Substitutions in a nanobody against ribosomal protein cS23

The target was the small ribosomal subunit protein cS23 from Euglena stellata.

Target sequence: MSSFILKFLWLEKSVAVGLDQKIGDRTTPVTEFFFWPQHDAWEEMKNFLEDKSWIDQSEVVILLNQITEVINYWQEKTELQKRDISHLTEKFPNVVFVGFD

Starting nanobody: QVQLQESGGGLVQPGGSLRLSCAASGFTFSDSAMSWVRQAPGEGREWVSGIQIFLGITDYADSVKGRFTIARDNVKNTLYLLMDSLKSDDTAVYYCAKLRFSIIRRSLEAFDSWGQGTQVTVSS

Predicted structure:
């Protein structure tokens, strides 16, 4: 059973995204973290995903849609509101927030 | 170098329709987020609509929602704004703009490239 797992660092001044691959019981990082808004993390991930011929285009679209949703949610918050992380796991149940347990 | 060239503006009566076009070159159009922004006489610039080209995700200002449609043609590298049910307060110069980053943002400081603008005048 192989699947991609998005992971995020949720910070006051940035949000970062990385990709892991789960194969059976093992989870292996596929990318480094790409940081928003210091860099265009969305475009960096898109370029990485499209450079890999073994990643299906429909999967690329699914992953990029999810990244868009998390980044938009992060951008909507003030710095003070970004400190309130209590709802992130429930709002985005299909992604991992690093350090949230 | 990024080039954005608008066309399709003109004079139209209230309730009329127009289609604006923006020919784009000098960047990867399909990866981009782009918007239409307008400036009425004596006013600041107002964000109108945006699109994430690759995903096809769109957004609209409340003032134009339901009347305007943003669209794109990836083969022609062209952005469109289909304007229906035009009102006199839609009179403005309409600009095509490219975001610095690949996700739609409404803030004008997020845009790094602008077209020359095309005039839309709605009057009886």
């Amino acid at each position: 059973m192989s699947s991609f797992i998005l992971k995020f660092l949720w910070l006051e001044k940035s949000v970062a995204v990385g990709l892991d691959q789960k194969i059976g019981d093992r989870t292996t990082p596929v990318t480094e973290f790409f940081f928003w808004p210091q860099h265009d993390a969305w475009e960096e991930m898109k370029n990485f995903l499209e450079d890999k011929s073994w990643i299906d285009q429909s999967e690329v679209v699914i992953l990029l849609n999810q990244i868009t949703e998390v980044i938009n949610y992060w951008q909507e918050k003030t710095e003070l509101q970004k400190r309130d992380i209590s709802h992130l796991t429930e709002k985005f149940p299909n992604v991992v927030f690093v350090g949230f347990d | 170098q990024v080039q954005l060239q608008e066309s399709g503006g003109g004079l139209v009566q209230p309730g009329g329709s127009l289609r604006l076009s923006c020919a784009a070159s000098g960047f990867t159009f399909s990866d981009s987020a782009m918007s239409w922004v307008r400036q009425a006489p004596g006013e600041g610039r107002e964000w109108v609509s945006g699109i994430q080209i690759f995903l096809g995700i769109t957004d609209y200002a409340d003032s134009v929602k339901g009347r305007f449609t943003i669209a794109r043609d990836n083969v022609k590298n062209t952005l469109y704004l289909l304007m229906d049910s035009l009102k006199s307060d839609d009179t403005a110069v309409y600009y095509c703009a490219k975001l610095r980053f690949s996700i739609i943002r409404r803030s004008l400081e997020a845009f790094d490239s602008w077209g020359q603008g095309t005039q839309v005048t709605v009057s009886s």

Every structure and binding outcome here was estimated by computation, and none was measured.

The first step was I57R, in the nanobody's CDR2, with residues numbered sequentially along each chain. The isoleucine only grazed the target's N65 and T68. The substitution was predicted to be neutral, so the starting design remained the parent, the best design so far. Arginine lay against T68 and formed a salt bridge with the target's E69, but the cost of ordering and desolvating a long, charged side chain may have cancelled that gain.

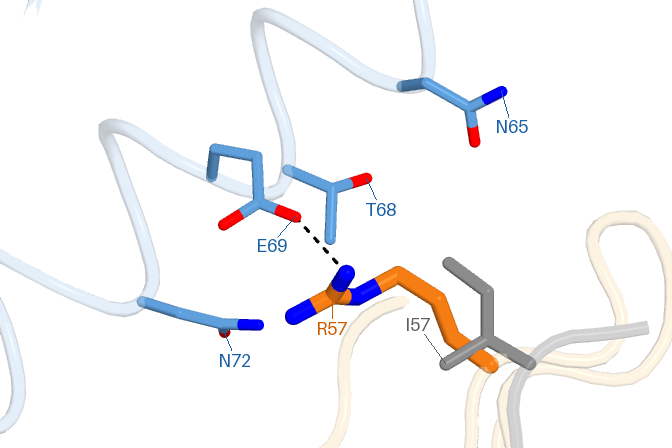
I57R, with the old side chain in gray, the new one in orange, and target residues N65, T68, E69 and N72 in blue. Each close-up shows one of several predicted models, with close polar atoms joined by dashes; a bond that most other predictions lack is treated as absent in the text.

Next came D31V, in CDR1. The aspartate formed a salt bridge with the target's K46 while sitting close to the like charge of E43. The variant scored below the parent and was set aside. It could not be placed reliably on the target, so we can only infer that removing the repulsion did not make up for losing a polar partner for K46.

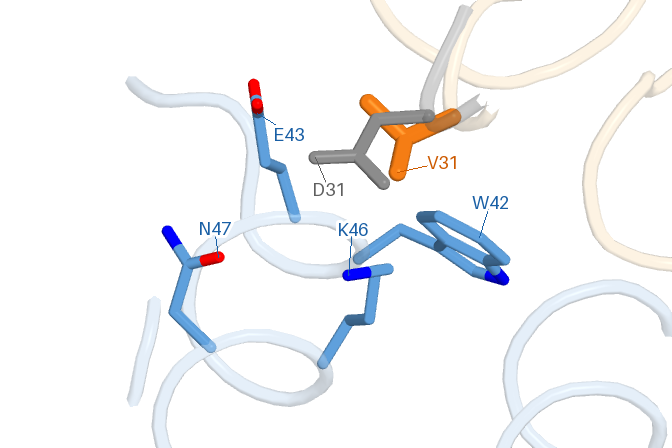
D31V, with target residues W42, E43, K46 and N47.

In CDR3, S102G removed a serine that rested against the target's W42 and hydrogen-bonded to D40 through both backbone and side chain. Predicted binding was about the same, and the parent stayed. Glycine kept the backbone bond. Elsewhere, the nanobody's I57 and R105 settled against the target's T68 and W36, respectively, and its D31 no longer sat near E43. Either the hydroxyl mattered little or these adjustments compensated for it.

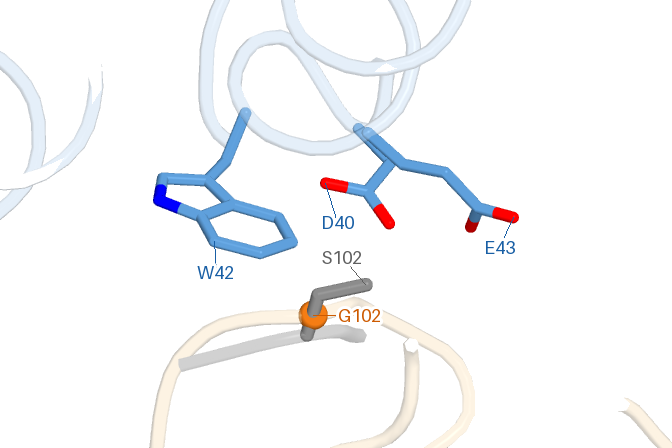
S102G beside the target's D40, W42 and E43.

D31Y then put a tyrosine in place of the aspartate beside the target's K46 and E43. This was a poorer predicted binder and was dropped. No dependable binding geometry emerged, although one possibility is that the ring was too bulky for the site.

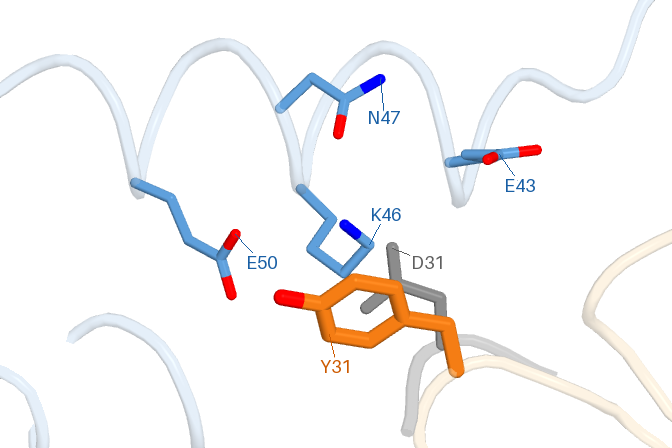
D31Y, with target residues E43, K46, N47 and E50.

D31S exchanged the same aspartate, with its attraction to K46 and repulsion from E43, for serine. The modelled interaction became far stronger, and this design became the parent. Serine stayed against the target's K46 and hydrogen-bonded to it. A small, neutral, polar side chain probably satisfied the lysine without repelling E43, whereas valine lacked a hydroxyl and tyrosine carried one on a much larger frame.

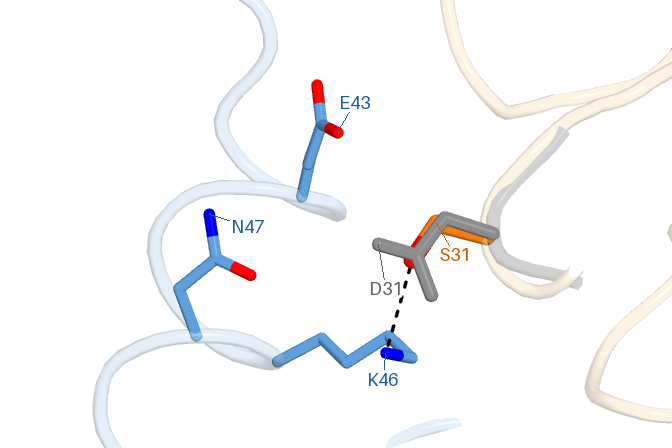
D31S near the target's E43, K46 and N47.

The following step, F101G, removed a CDR3 ring that lay against the target's W36, P37, H39 and D40. It was predicted to impair binding severely, so phenylalanine was retained. Glycine made only glancing contact with W36 and D40. The lost packing was the likely cause, perhaps together with a more flexible loop.

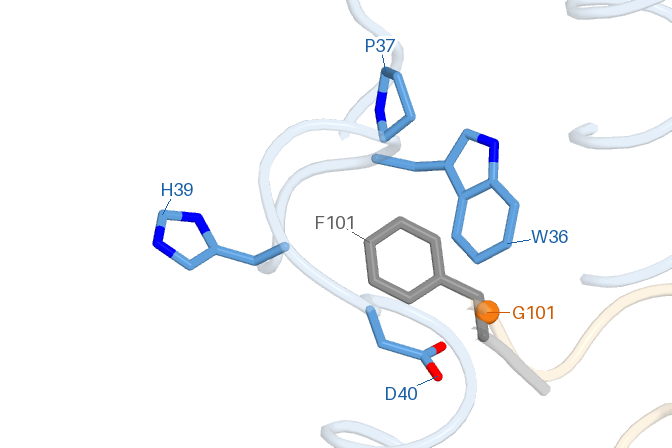
F101G, with target residues W36, P37, H39 and D40.

Further along CDR3, R105G replaced an arginine that touched the target's Q75 and hydrogen-bonded to it. The variant scored below the parent and was not kept. Glycine had no lasting contact with the target, and the nanobody's F101 also lost touch with H39. This suggested that the side chain at 105 helped to seat the loop.

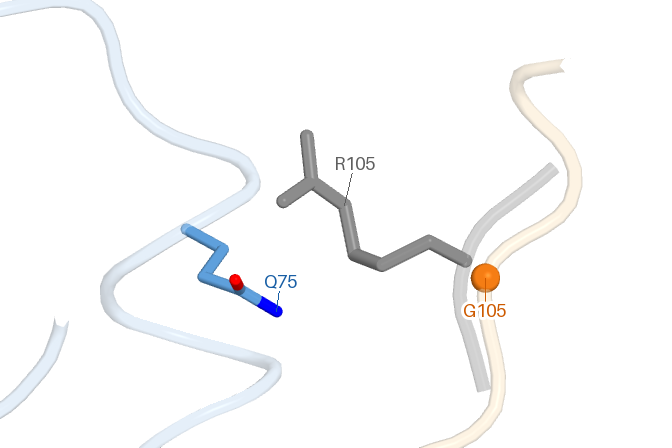
R105G and the target's Q75.

In CDR2, Q52H changed a glutamine that leaned on the target's W42. The substitution was predicted to be strongly deleterious and was discarded. The modelled complex was too uncertain for contacts to be read, but a rigid imidazole may have been unable to fit against the tryptophan as glutamine did.

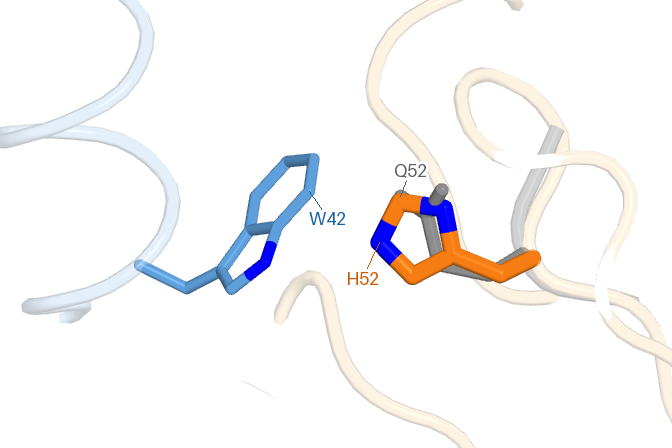
Q52H beside the target's W42.

S102L placed leucine where serine had touched the target's W42 and hydrogen-bonded to D40. The modelled interaction became far weaker, and serine stayed. The nanobody shifted on the target, with leucine meeting W36, W42, T68 and I71 and making a backbone hydrogen bond to N72. The nanobody's T28 and S30 gained hydrogen bonds to D40 and E43, respectively, but its S31 lost K46 and its Q52 lost W42. Since glycine had been tolerated, the likely problem was bulk that the original arrangement could not accommodate.

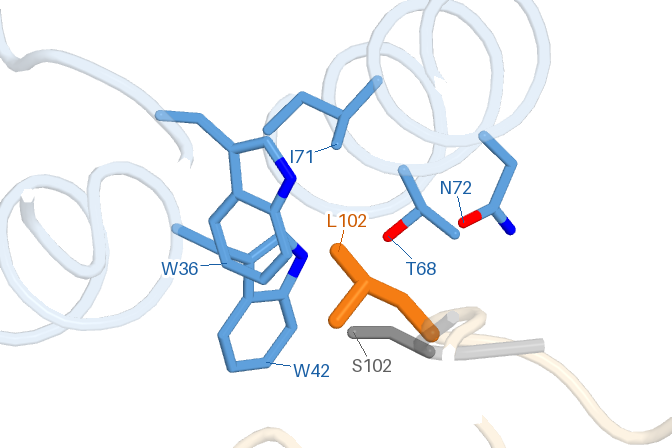
S102L, with the old binder laid onto the new pose, among target residues W36, W42, T68, I71 and N72.

Q52N shortened the glutamine next to the target's W42 by one methylene while keeping its amide. The result was a far poorer predicted binder, and the parent was unchanged. As with histidine, no trustworthy placement was found. Together, the two variants suggested that glutamine's reach and shape mattered, and that polarity alone was insufficient.

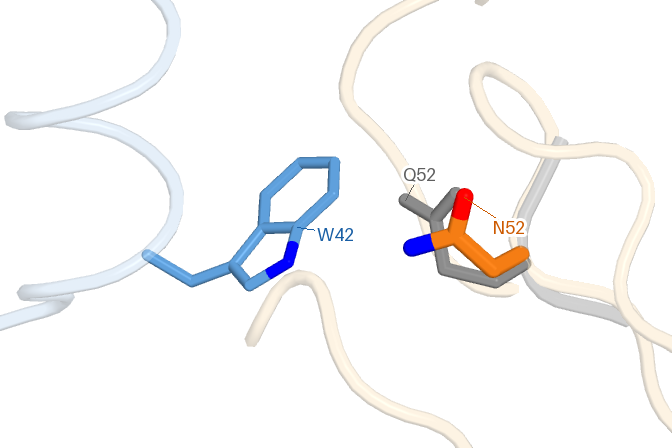
Q52N, with target residue W42.

Nearby, F54R replaced a phenylalanine nestled among the target's W42, K46, E50, V60, V61 and L64. It scored far below the parent and was not carried forward. The predicted arrangement was unreliable, leaving arginine's contacts unknown. The site between these helices was largely hydrophobic, so exchanging a ring for a charge there was probably costly.

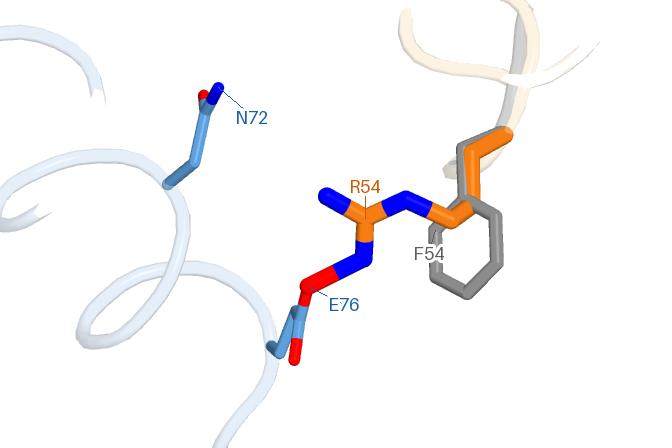
F54R, with the old binder laid onto the new pose, and target residues N72 and E76.

I57S returned to the isoleucine that brushed the target's N65 and T68. It was predicted to improve binding slightly, and the parent became D31S/I57S. Serine made no persistent contact, and the nanobody's L55 lost its contact with the target's L64, so the contacts did not explain this small gain.

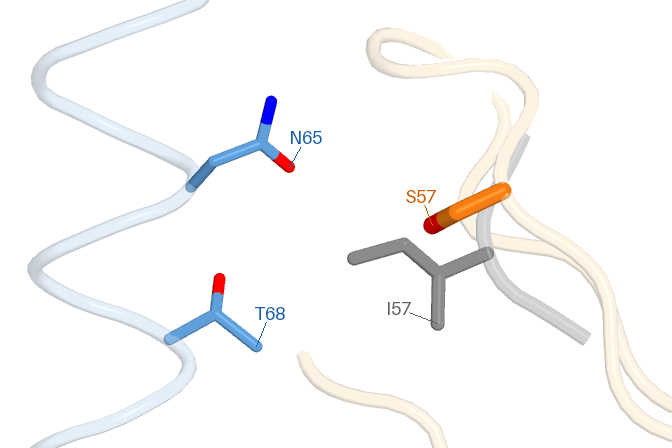
I57S near the target's N65 and T68.

F101R then changed the CDR3 phenylalanine, which in this parent touched the target's W36, P37 and D40. The substitution was predicted to be beneficial and joined the parent. Arginine lay along W36, H39 and D40 and hydrogen-bonded to the backbone of P37 and Q38. Its long side chain apparently preserved the packing that glycine had lost, while its tip offered the loop's carbonyls the donors that phenylalanine lacked.

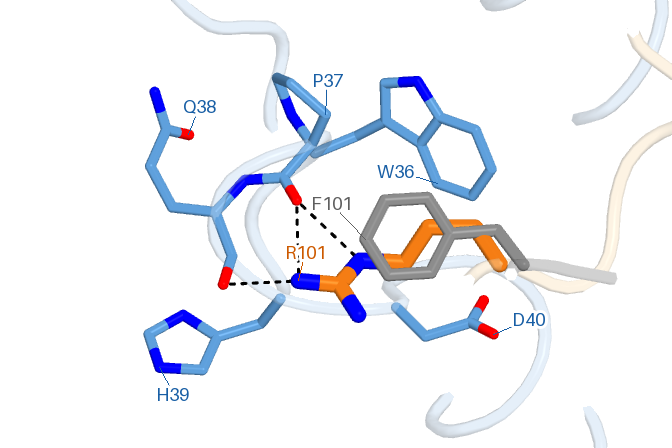
F101R, with target residues W36, P37, Q38, H39 and D40.

R101K kept the positive charge while replacing that arginine, which had engaged the target from W36 to D40. The variant scored slightly below the parent, so arginine remained. Lysine touched W36, P37 and D40 and still bonded to the backbone of P37, but no longer to that of Q38. Its amine probably could not span the loop as well as the broad guanidinium group.

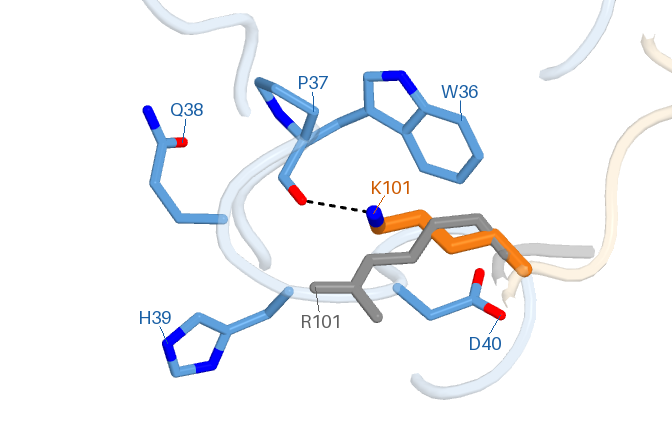
R101K beside the target's W36, P37, Q38, H39 and D40.

R105Q altered the CDR3 arginine that, in this parent, simply rested against the target's Q75. It was predicted to be neutral and was not adopted. Glutamine hydrogen-bonded to Q75. Given the earlier loss with glycine, reaching Q75 seemed to matter more than carrying a charge.

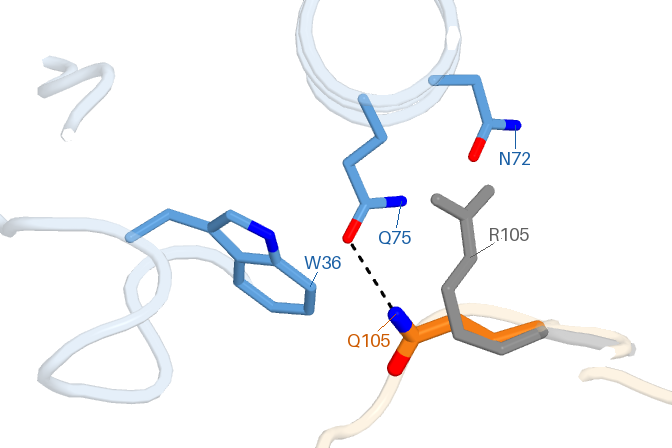
R105Q, with target residues W36, N72 and Q75.

The best design overall was therefore D31S/I57S/F101R. It was a far better predicted binder than the starting nanobody, and its interface was modelled with confidence.

Final nanobody: QVQLQESGGGLVQPGGSLRLSCAASGFTFSSSAMSWVRQAPGEGREWVSGIQIFLGSTDYADSVKGRFTIARDNVKNTLYLLMDSLKSDDTAVYYCAKLRRSIIRRSLEAFDSWGQGTQVTVSS

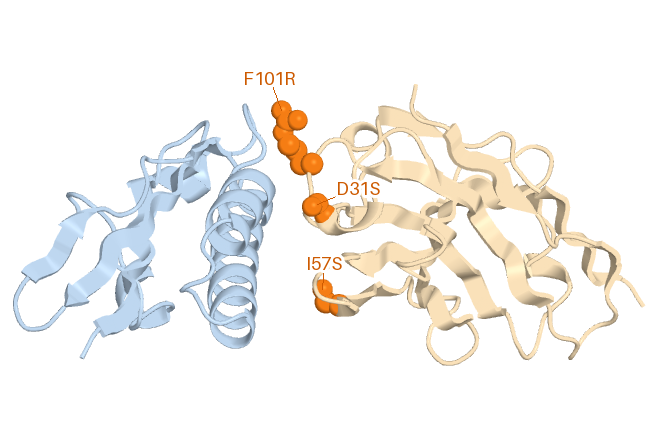
The whole final complex, with the target in pale blue, the nanobody in pale orange, and the side chains of D31S/I57S/F101R as orange spheres.

So what did this target want from a binder? The predictions favored a hydrophobic core around its W42, supplied by the nanobody's F54, L55 and I103, with Q52 alongside. F54 also reached the target's V60 and L64, L55 reached V61, and I103 reached W36 and I71. Positions 55 and 103 were never varied, so the case for them rested on contacts alone.

Around that core, the predictions favored polar side chains of suitable size. At 31, this meant a small, uncharged hydrogen-bonding partner for the target's K46. At 101, it meant a long side chain, preferably arginine, that could both lie against W36 and bond to the neighboring loop's backbone. Position 102 suited a small residue that preserved the backbone bond to the target's D40, and 105 accepted arginine or glutamine reaching Q75. Position 57 mattered little, with a slight preference for serine.

The changes to avoid, as modelled, were valine or tyrosine at 31, histidine or asparagine at 52, arginine in the hydrophobic site at 54, bulk at 102, and loss of the side chain at 101 or 105.